Mutations in a minibinder against a Rhizobium/Agrobacterium toxin

The target was a toxin from the Rhizobium/Agrobacterium group, or possibly one domain of it.

Target sequence: MNFWKKCIANMSGEAKGYKLAPRARRDLAEIWRYTFETWSLAQADAYYGDIISTVQAIASGRKRGKPIDQIHQGYLTCSCGSHWIVYRQRGAQVVIIRILHQRMNLSRHL

Starting minibinder sequence: QYDTVPLRLILDGDEVTADFDEKYLIATAFDKNDRLIRMPIIEDEKAGEGIAYNGERVPFRIIQ

Folding the sequences together gives this model.
Amino acid sequence: MNFWKKCIANMSGEAKGYKLAPRARRDLAEIWRYTFETWSLAQADAYYGDIISTVQAIASGRKRGKPIDQIHQGYLTCSCGSHWIVYRQRGAQVVIIRILHQRMNLSRHL
Amino acid sequence: QYDTVPLRLILDGDEVTADFDEKYLIATAFDKNDRLIRMPIIEDEKAGEGIAYNGERVPFRIIQ
Repeated sequence: MNFWKKCIANMSGEAKGYKLAPRARRDLAEIWRYTFETWSLAQADAYYGDIISTVQAIASGRKRGKPIDQIHQGYLTCSCGSHWIVYRQRGAQVVIIRILHQRMNLSRHL
Repeated sequence: QYDTVPLRLILDGDEVTADFDEKYLIATAFDKNDRLIRMPIIEDEKAGEGIAYNGERVPFRIIQ
């Protein structure tokens, strides 16, 4: 890898190493909207930020979820607030598959 | 009721279909950096600034 490309990537924003699958994007948008409608804009932004911080910790290796191979081979979960972040490792990249409320049955939604 | 309707717009230079909430007059879409942007929609105004969760502003313009 070219050193200059590595340096530029590090300067261009958030850590690289995770990707939101389309379904996880929808989950996040729905969580934001529910939080906004139920509590407030400030709480919606704060909770969204908490989820993103947890995803970044997973991608950087600061946090590792629990395997749920009994439900879906290769998936892991990590908690944030009232939600499970469901993800997989794809080489050097973490892919966020779903972000599901902890009351939901994982086997029905994966 | 609580559902959104599609709203086509240019968000930070990219065409997207946002989810427009007619009750709160807010549209949402993900930007090119995978961030959820909320866009206050003002009657008779076709352009404005969306806001990311961290307060960063992102320009948008409604198409139709």

All structures and changes in binding described here were predicted by computation, and none was confirmed by measurement.

Mutant 1. Introduced into the binder's fourth strand, Leu36→Phe was predicted to be a neutral change for binding. The ring lay against target Ala29, Trp32 and Tyr48, as leucine had, suggesting that this hydrophobic patch accepted either side chain. A backbone hydrogen bond to target Tyr48 disappeared, as did the contact of binder Phe30 with target Ala29. The starting design remained the parent sequence.

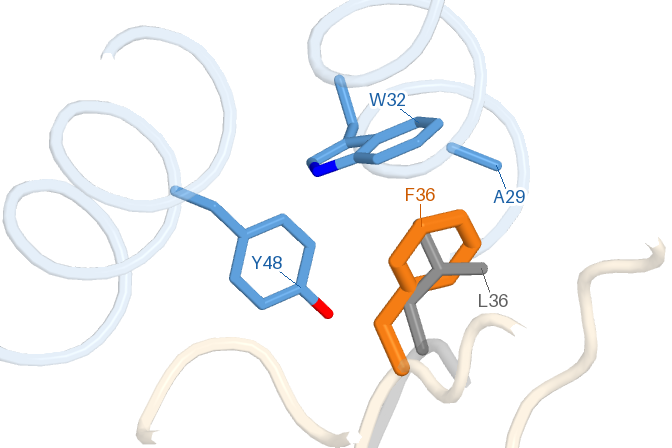
Leu36→Phe beside target Ala29, Trp32 and Tyr48, with the old side chain gray, the new one orange and target residues blue. Only one of the repeated predictions is pictured each time, with dashes for its possible hydrogen bonds; the text counts only contacts that most of the models share.

Mutant 2. With Leu36→Phe and Tyr53→Phe, predicted binding weakened, and the pair was dropped. Binder position 36 kept its partners, but loop residue 53 shifted from target Tyr48, Gly49 and Ile52 to Trp32, Asp45 and Tyr48. Binder Arg38 also lost touch with target Leu41. Since Leu36→Phe alone had been neutral, removing the tyrosine hydroxyl was the likelier cause, at least in this combination.

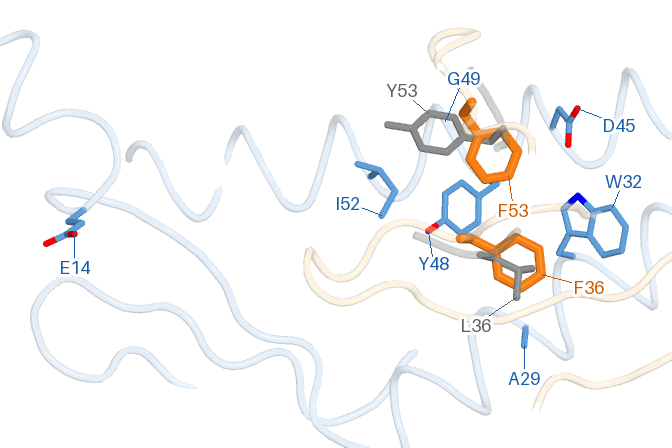
Tyr53→Phe and Leu36→Phe with target Ala29, Trp32, Asp45, Tyr48, Gly49 and Ile52.

Mutant 3. The computed affinity of the Asp34→Phe, Arg38→Lys mutant, set against the parent sequence, came out far behind. On the binder's fourth strand, Asp34 had formed a salt bridge with target Arg25, while Arg38 had paired with target Asp45 and rested on Trp32 and Leu41. The mutant could not be placed reliably on the target. Losing the acid, the broad guanidinium group or both may have been responsible.

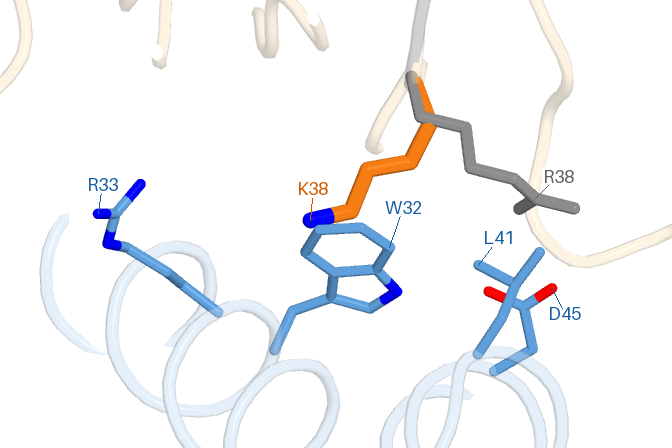
Arg38→Lys laid onto the parent's pose, with target Trp32, Arg33, Leu41 and Asp45.

Mutant 4. Introduced together, Arg35→Met and Tyr53→Arg were a large setback for predicted binding. Binder Arg35 had only grazed target Tyr48, whereas binder Tyr53 had covered Tyr48, Gly49 and Ile52 on a target helix. A flexible, charged side chain plausibly suited that uncharged surface less well than a ring, but no dependable complex emerged, and the two mutations were not separated.

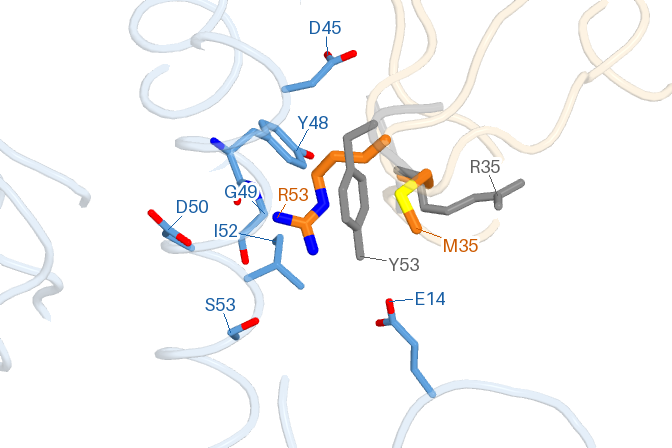
Tyr53→Arg and Arg35→Met laid onto the parent's pose, near target Asp45, Tyr48, Gly49 and Ile52.

Mutant 5. With Gln64→Asn, modelled binding held steady. Neither amide made lasting contact with the target from the binder's C-terminus. Elsewhere, binder Asp3 gained a salt bridge with target Arg33 but also approached the like charge of target Glu37, effects that may have offset each other. The mutation was not kept.

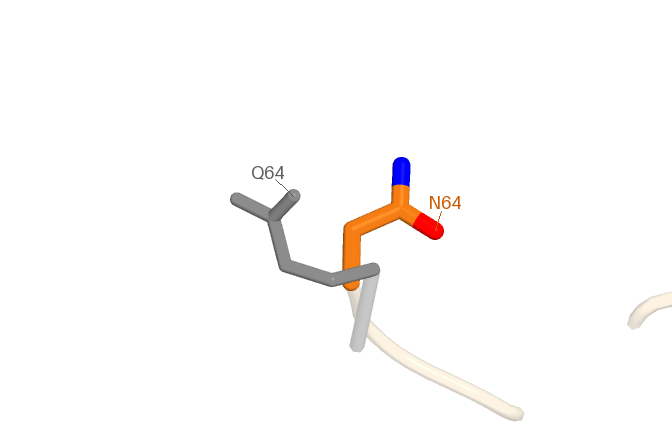
Gln64→Asn, with no target residue near enough to be drawn.

Mutant 6. The predicted affinity of the Tyr2→Trp, Arg35→Gln mutant came out ahead of the parent sequence. In the binder's N-terminal loop, Tyr2 had scarcely reached target Arg33, but Trp2 lay against target Arg33, Tyr34 and Glu37. Binder residue 35 merely brushed target Tyr48 before and after. The larger surface of the indole offered a plausible explanation, although neither mutation was tested alone. Both were carried forward.

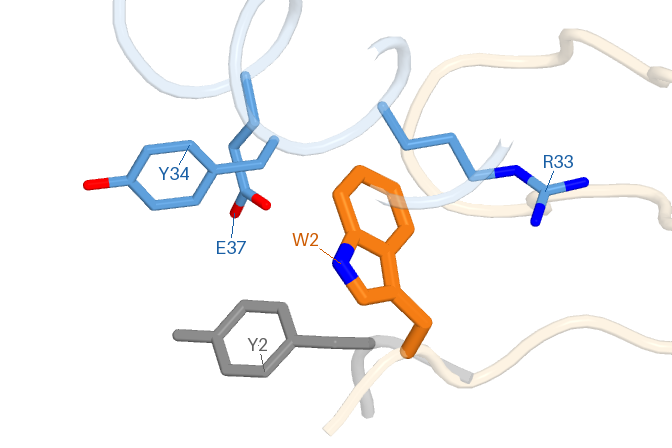
Tyr2→Trp with target Arg33, Tyr34 and Glu37, the earlier binder laid onto the mutant's pose.

Mutant 7. Introduced into the new parent sequence, Leu36→Arg was predicted to be a severe setback for binding. Leucine had nestled against target Ala29, Trp32 and Tyr48, and with arginine the binder found no well-defined position. The likely difficulty was the cost of removing water from a charged group to fit it against a largely nonpolar patch.

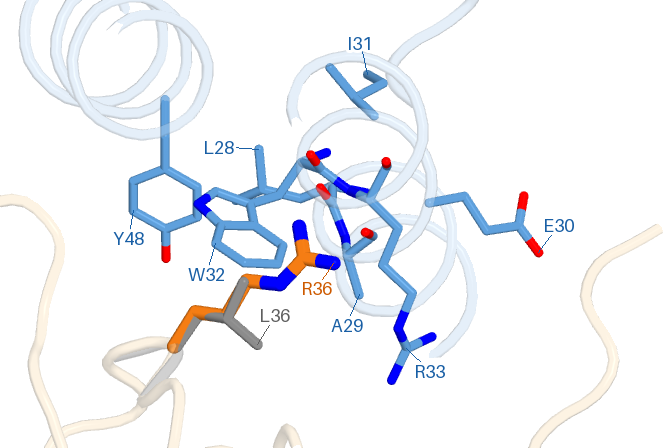
Leu36→Arg laid onto the parent's pose, among target Leu28, Ala29, Trp32, Arg33 and Tyr48.

Mutant 8. With Leu25→Gly, computed binding improved. This position in the binder's third strand had no persistent target contact in either form, so the effect appeared indirect. Binder Trp2 gained packing against target Trp32 and Phe36 and a hydrogen bond to the backbone of target Arg33, while binder Asp19 ceased to pack against that arginine. Glycine may have let the binder adjust and seat the indole more fully. The mutation joined the parent sequence.

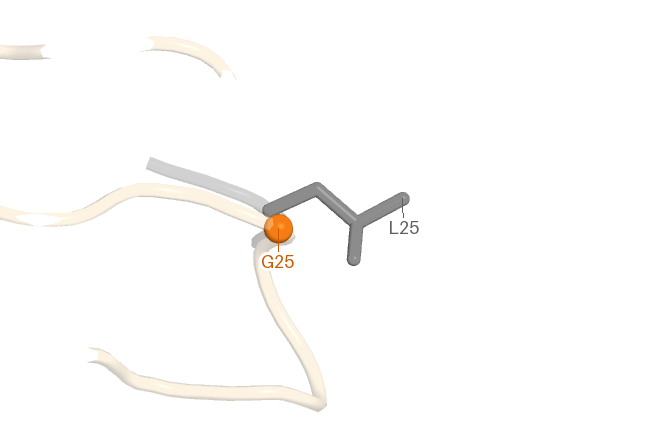
Leu25→Gly, with no target residue close enough to appear.

Mutant 9. The expected affinity of the Leu36→Glu mutant fell far behind that of the parent sequence. No trustworthy arrangement of the complex remained to compare with leucine's packing on target Ala29, Trp32 and Tyr48. Since arginine had fared similarly, the patch seemed to disfavor charge of either sign.

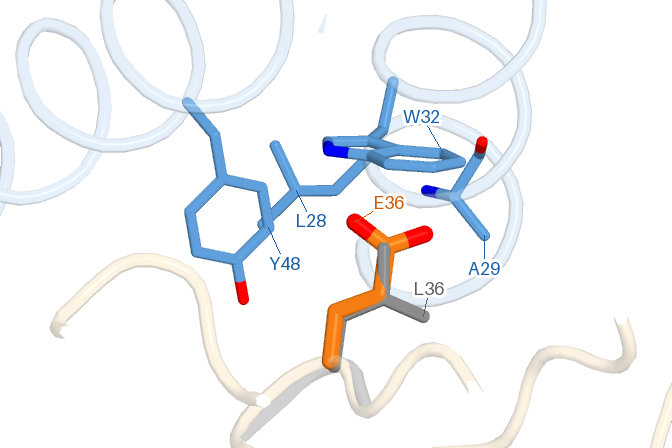
Leu36→Glu laid onto the parent's pose, with target Leu28, Ala29, Trp32 and Tyr48.

Mutant 10. Introduced as a pair, Phe30→Glu and Arg38→Tyr were a major setback for modelled binding. Phe30, in the binder's third strand, had leaned on target Arg25 and Ala29, and binder Arg38 had paired with target Asp45. The mutant's placement was uncertain. It had given up both a nonpolar ring and a complementary charge at those respective sites, and either loss could have mattered.

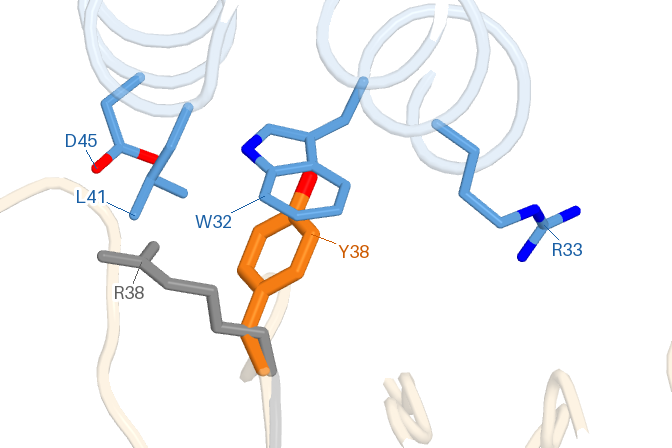
Arg38→Tyr laid onto the parent's pose, with target Trp32, Arg33, Leu41 and Asp45.

Mutant 11. With Trp2→Tyr and Phe60→Tyr, predicted binding weakened sharply. Binder Trp2 had spanned target Trp32, Arg33, Phe36 and Glu37, whereas tyrosine reached only Arg33. Hydrogen bonds from binder Gln1 and Tyr24 to target Glu37 vanished, along with the salt bridge between binder Asp19 and target Arg33. This again suggested a role for the indole, although binder residue 60, away from the interface, could have acted through the fold.

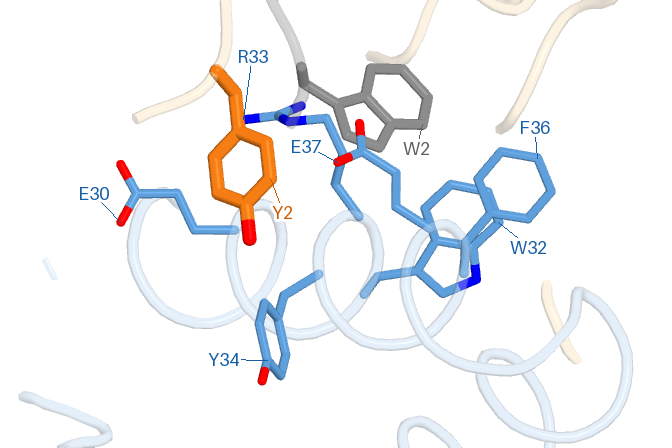
Trp2→Tyr with target Trp32, Arg33, Tyr34, Phe36 and Glu37.

Mutant 12. Set against the parent sequence, the Leu36→Val, Arg38→Tyr mutant came out far behind in computed affinity. Both original side chains had touched target Trp32, and the mutant had no convincing binding mode. The shorter, β-branched valine may have fallen short of the hydrophobic patch, while tyrosine could not replace the salt bridge to target Asp45.

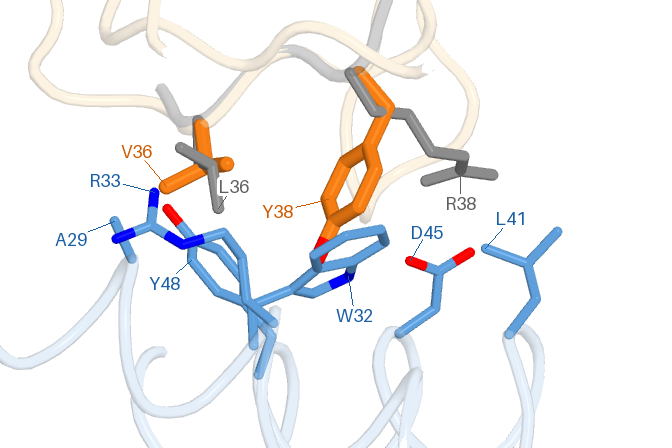
Leu36→Val and Arg38→Tyr laid onto the parent's pose, with target Ala29, Trp32, Leu41, Asp45 and Tyr48.

Mutant 13. Introduced together, Trp2→Glu, Asp34→Gln and Leu36→Met were a setback for predicted binding. Binder Glu2 only skimmed target Arg33, leaving the indole's packing unreplaced. Binder Gln34 exchanged the salt bridge with target Arg25 for hydrogen bonds to the backbone of target Tyr18 and Leu20 and contact with Lys19. Methionine, flexible and nonpolar, preserved leucine's contacts, which made the other mutations more plausible causes without isolating either.

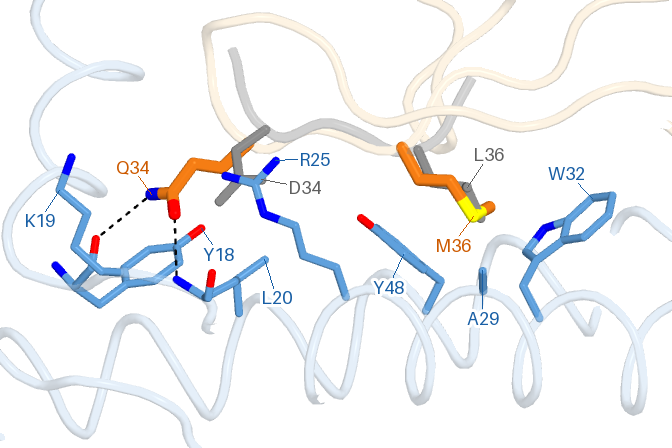
Asp34→Gln and Leu36→Met with target Tyr18, Lys19, Leu20, Arg25, Ala29, Trp32 and Tyr48.

Mutant 14. With Gln1→Val, Ile26→Val and Phe30→Tyr, binding was expected to weaken greatly. Binder residue 1 kept its backbone hydrogen bond to target Glu37, but the shortened residue 26 no longer reached target Phe36. Binder Tyr30 stayed against target Arg25 and hydrogen-bonded to the backbone of Arg25 and Ala29, while losing its packing on Ala29. The new polar contacts apparently did not make up for the lost nonpolar ones.

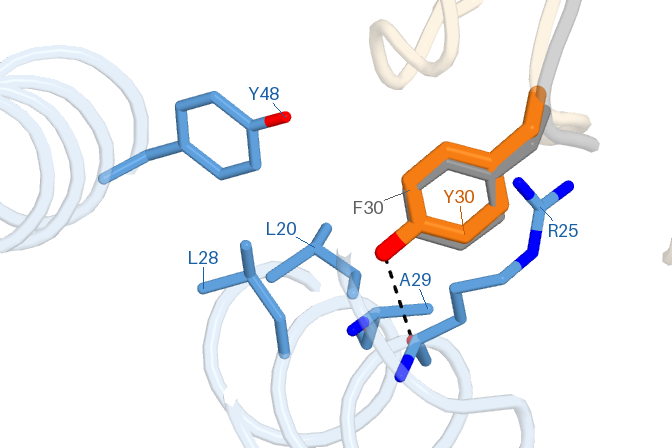
Phe30→Tyr with target Leu20, Arg25, Leu28, Ala29 and Tyr48.

Mutant 15. The modelled affinity of the Phe30→Asp, Asp34→Ala, Arg38→Lys mutant trailed far behind the parent sequence. These mutations removed the ring and the acid that had met target Arg25, and altered the partner of target Asp45. The resulting complex was too uncertain to interpret. As in mutant 3, lysine came with other changes, so its own effect stayed unknown.

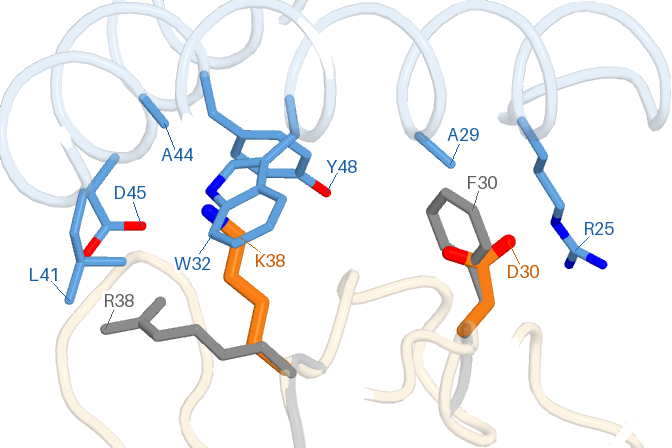
Phe30→Asp and Arg38→Lys laid onto the parent's pose, with target Arg25, Ala29, Trp32, Leu41 and Asp45.

Mutant 16. Introduced alone, Tyr24→Ala was predicted to be a large setback for binding. From a binder loop, the tyrosine had packed against target Phe36 and Glu37 and hydrogen-bonded to the latter, and alanine did neither. Binder Gln1 also lost its bond to target Glu37, and binder Trp2 lost its contact with target Trp32 and its bond to the Arg33 backbone. Tyr24 thus seemed to support the binder's N-terminal contacts as well as its own.

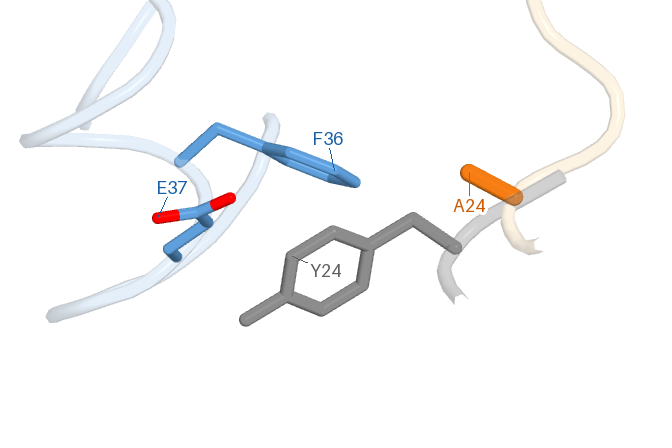
Tyr24→Ala with target Phe36 and Glu37.

Mutant 17. With Phe30→Trp, Gln35→Lys and Leu36→Ile, computed binding weakened markedly. Binder Phe30 and Leu36 had both rested on target Ala29, while Gln35 had hardly touched the target. No reliable placement was obtained. Although binder positions 30 and 36 stayed hydrophobic, a bulkier ring or altered branching may have spoiled the fit, and the added charge could also have contributed.

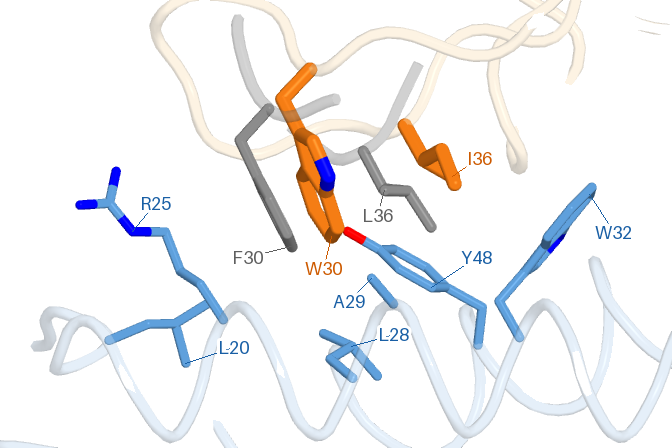
Phe30→Trp and Leu36→Ile with target Leu20, Arg25, Leu28, Ala29, Trp32 and Tyr48.

Mutant 18. The predicted affinity of the Asp3→Asn, Val5→Ile, Leu36→Phe mutant, set against the parent sequence, came out ahead. Binder residues 3 and 5 made no sustained target contact before or after. Binder Phe36 kept leucine's packing on target Ala29, Trp32 and Tyr48, without the backbone hydrogen bond to Tyr48. These contacts did not explain the gain, and Leu36→Phe alone had been neutral in the starting design. All three mutations were kept.

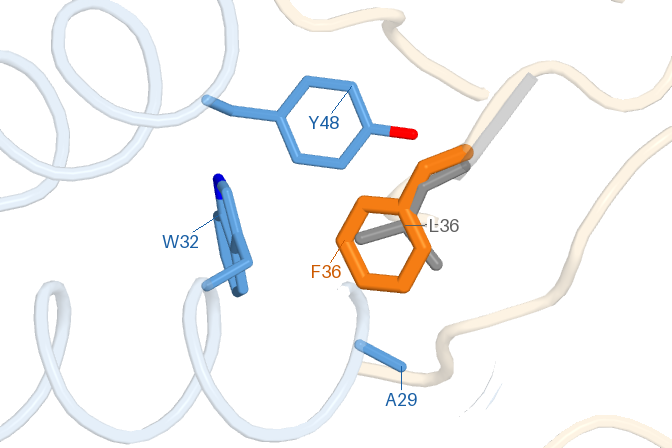
Leu36→Phe with target Ala29, Trp32 and Tyr48.

Mutant 18 was the best design overall and was predicted to bind far better than the start. It carried Tyr2→Trp, Asp3→Asn, Val5→Ile, Leu25→Gly, Arg35→Gln and Leu36→Phe.

Final sequence: QWNTIPLRLILDGDEVTADFDEKYGIATAFDKNDQFIRMPIIEDEKAGEGIAYNGERVPFRIIQ

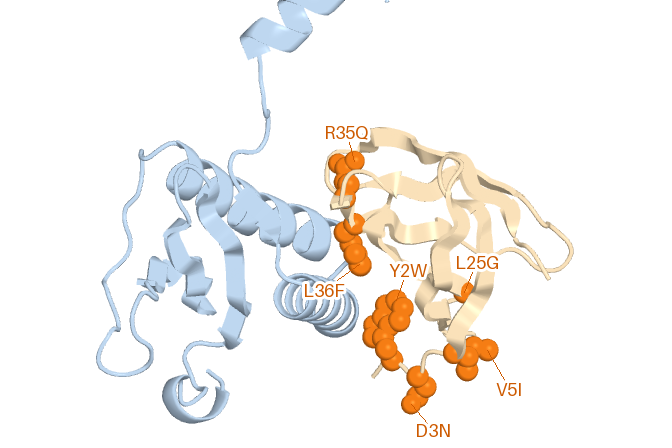
The whole final complex, with the target pale blue, the binder pale orange and side chains that differ from the start as orange spheres.

The predictions favored a binder that covered the target's helical surface around Trp32, Phe36 and Tyr48 with nonpolar and aromatic side chains. Binder position 36 accepted leucine or phenylalanine against target Ala29, Trp32 and Tyr48, with tyrosine preferred at binder position 53 alongside. Binder Trp2, Tyr24 and Ile26 gathered around target Phe36, the two aromatics adding hydrogen bonds to target Arg33 and Glu37, respectively. Glycine at binder position 25 appeared to assist them indirectly.

Around this packing, the favored design matched the target's charges: binder Asp19 with target Arg33, binder Arg38 with target Asp45, and binder Asp34 with target Arg25, on which binder Phe30 also rested. The clearest changes to avoid were a charge at binder position 36 and truncation of binder Tyr24, each strongly disfavored on its own. The predictions also argued for retaining binder Trp2, Ile26, Phe30, Asp34, Arg38 and Tyr53, and against β-branched residues at position 36, though that evidence came from combined mutations.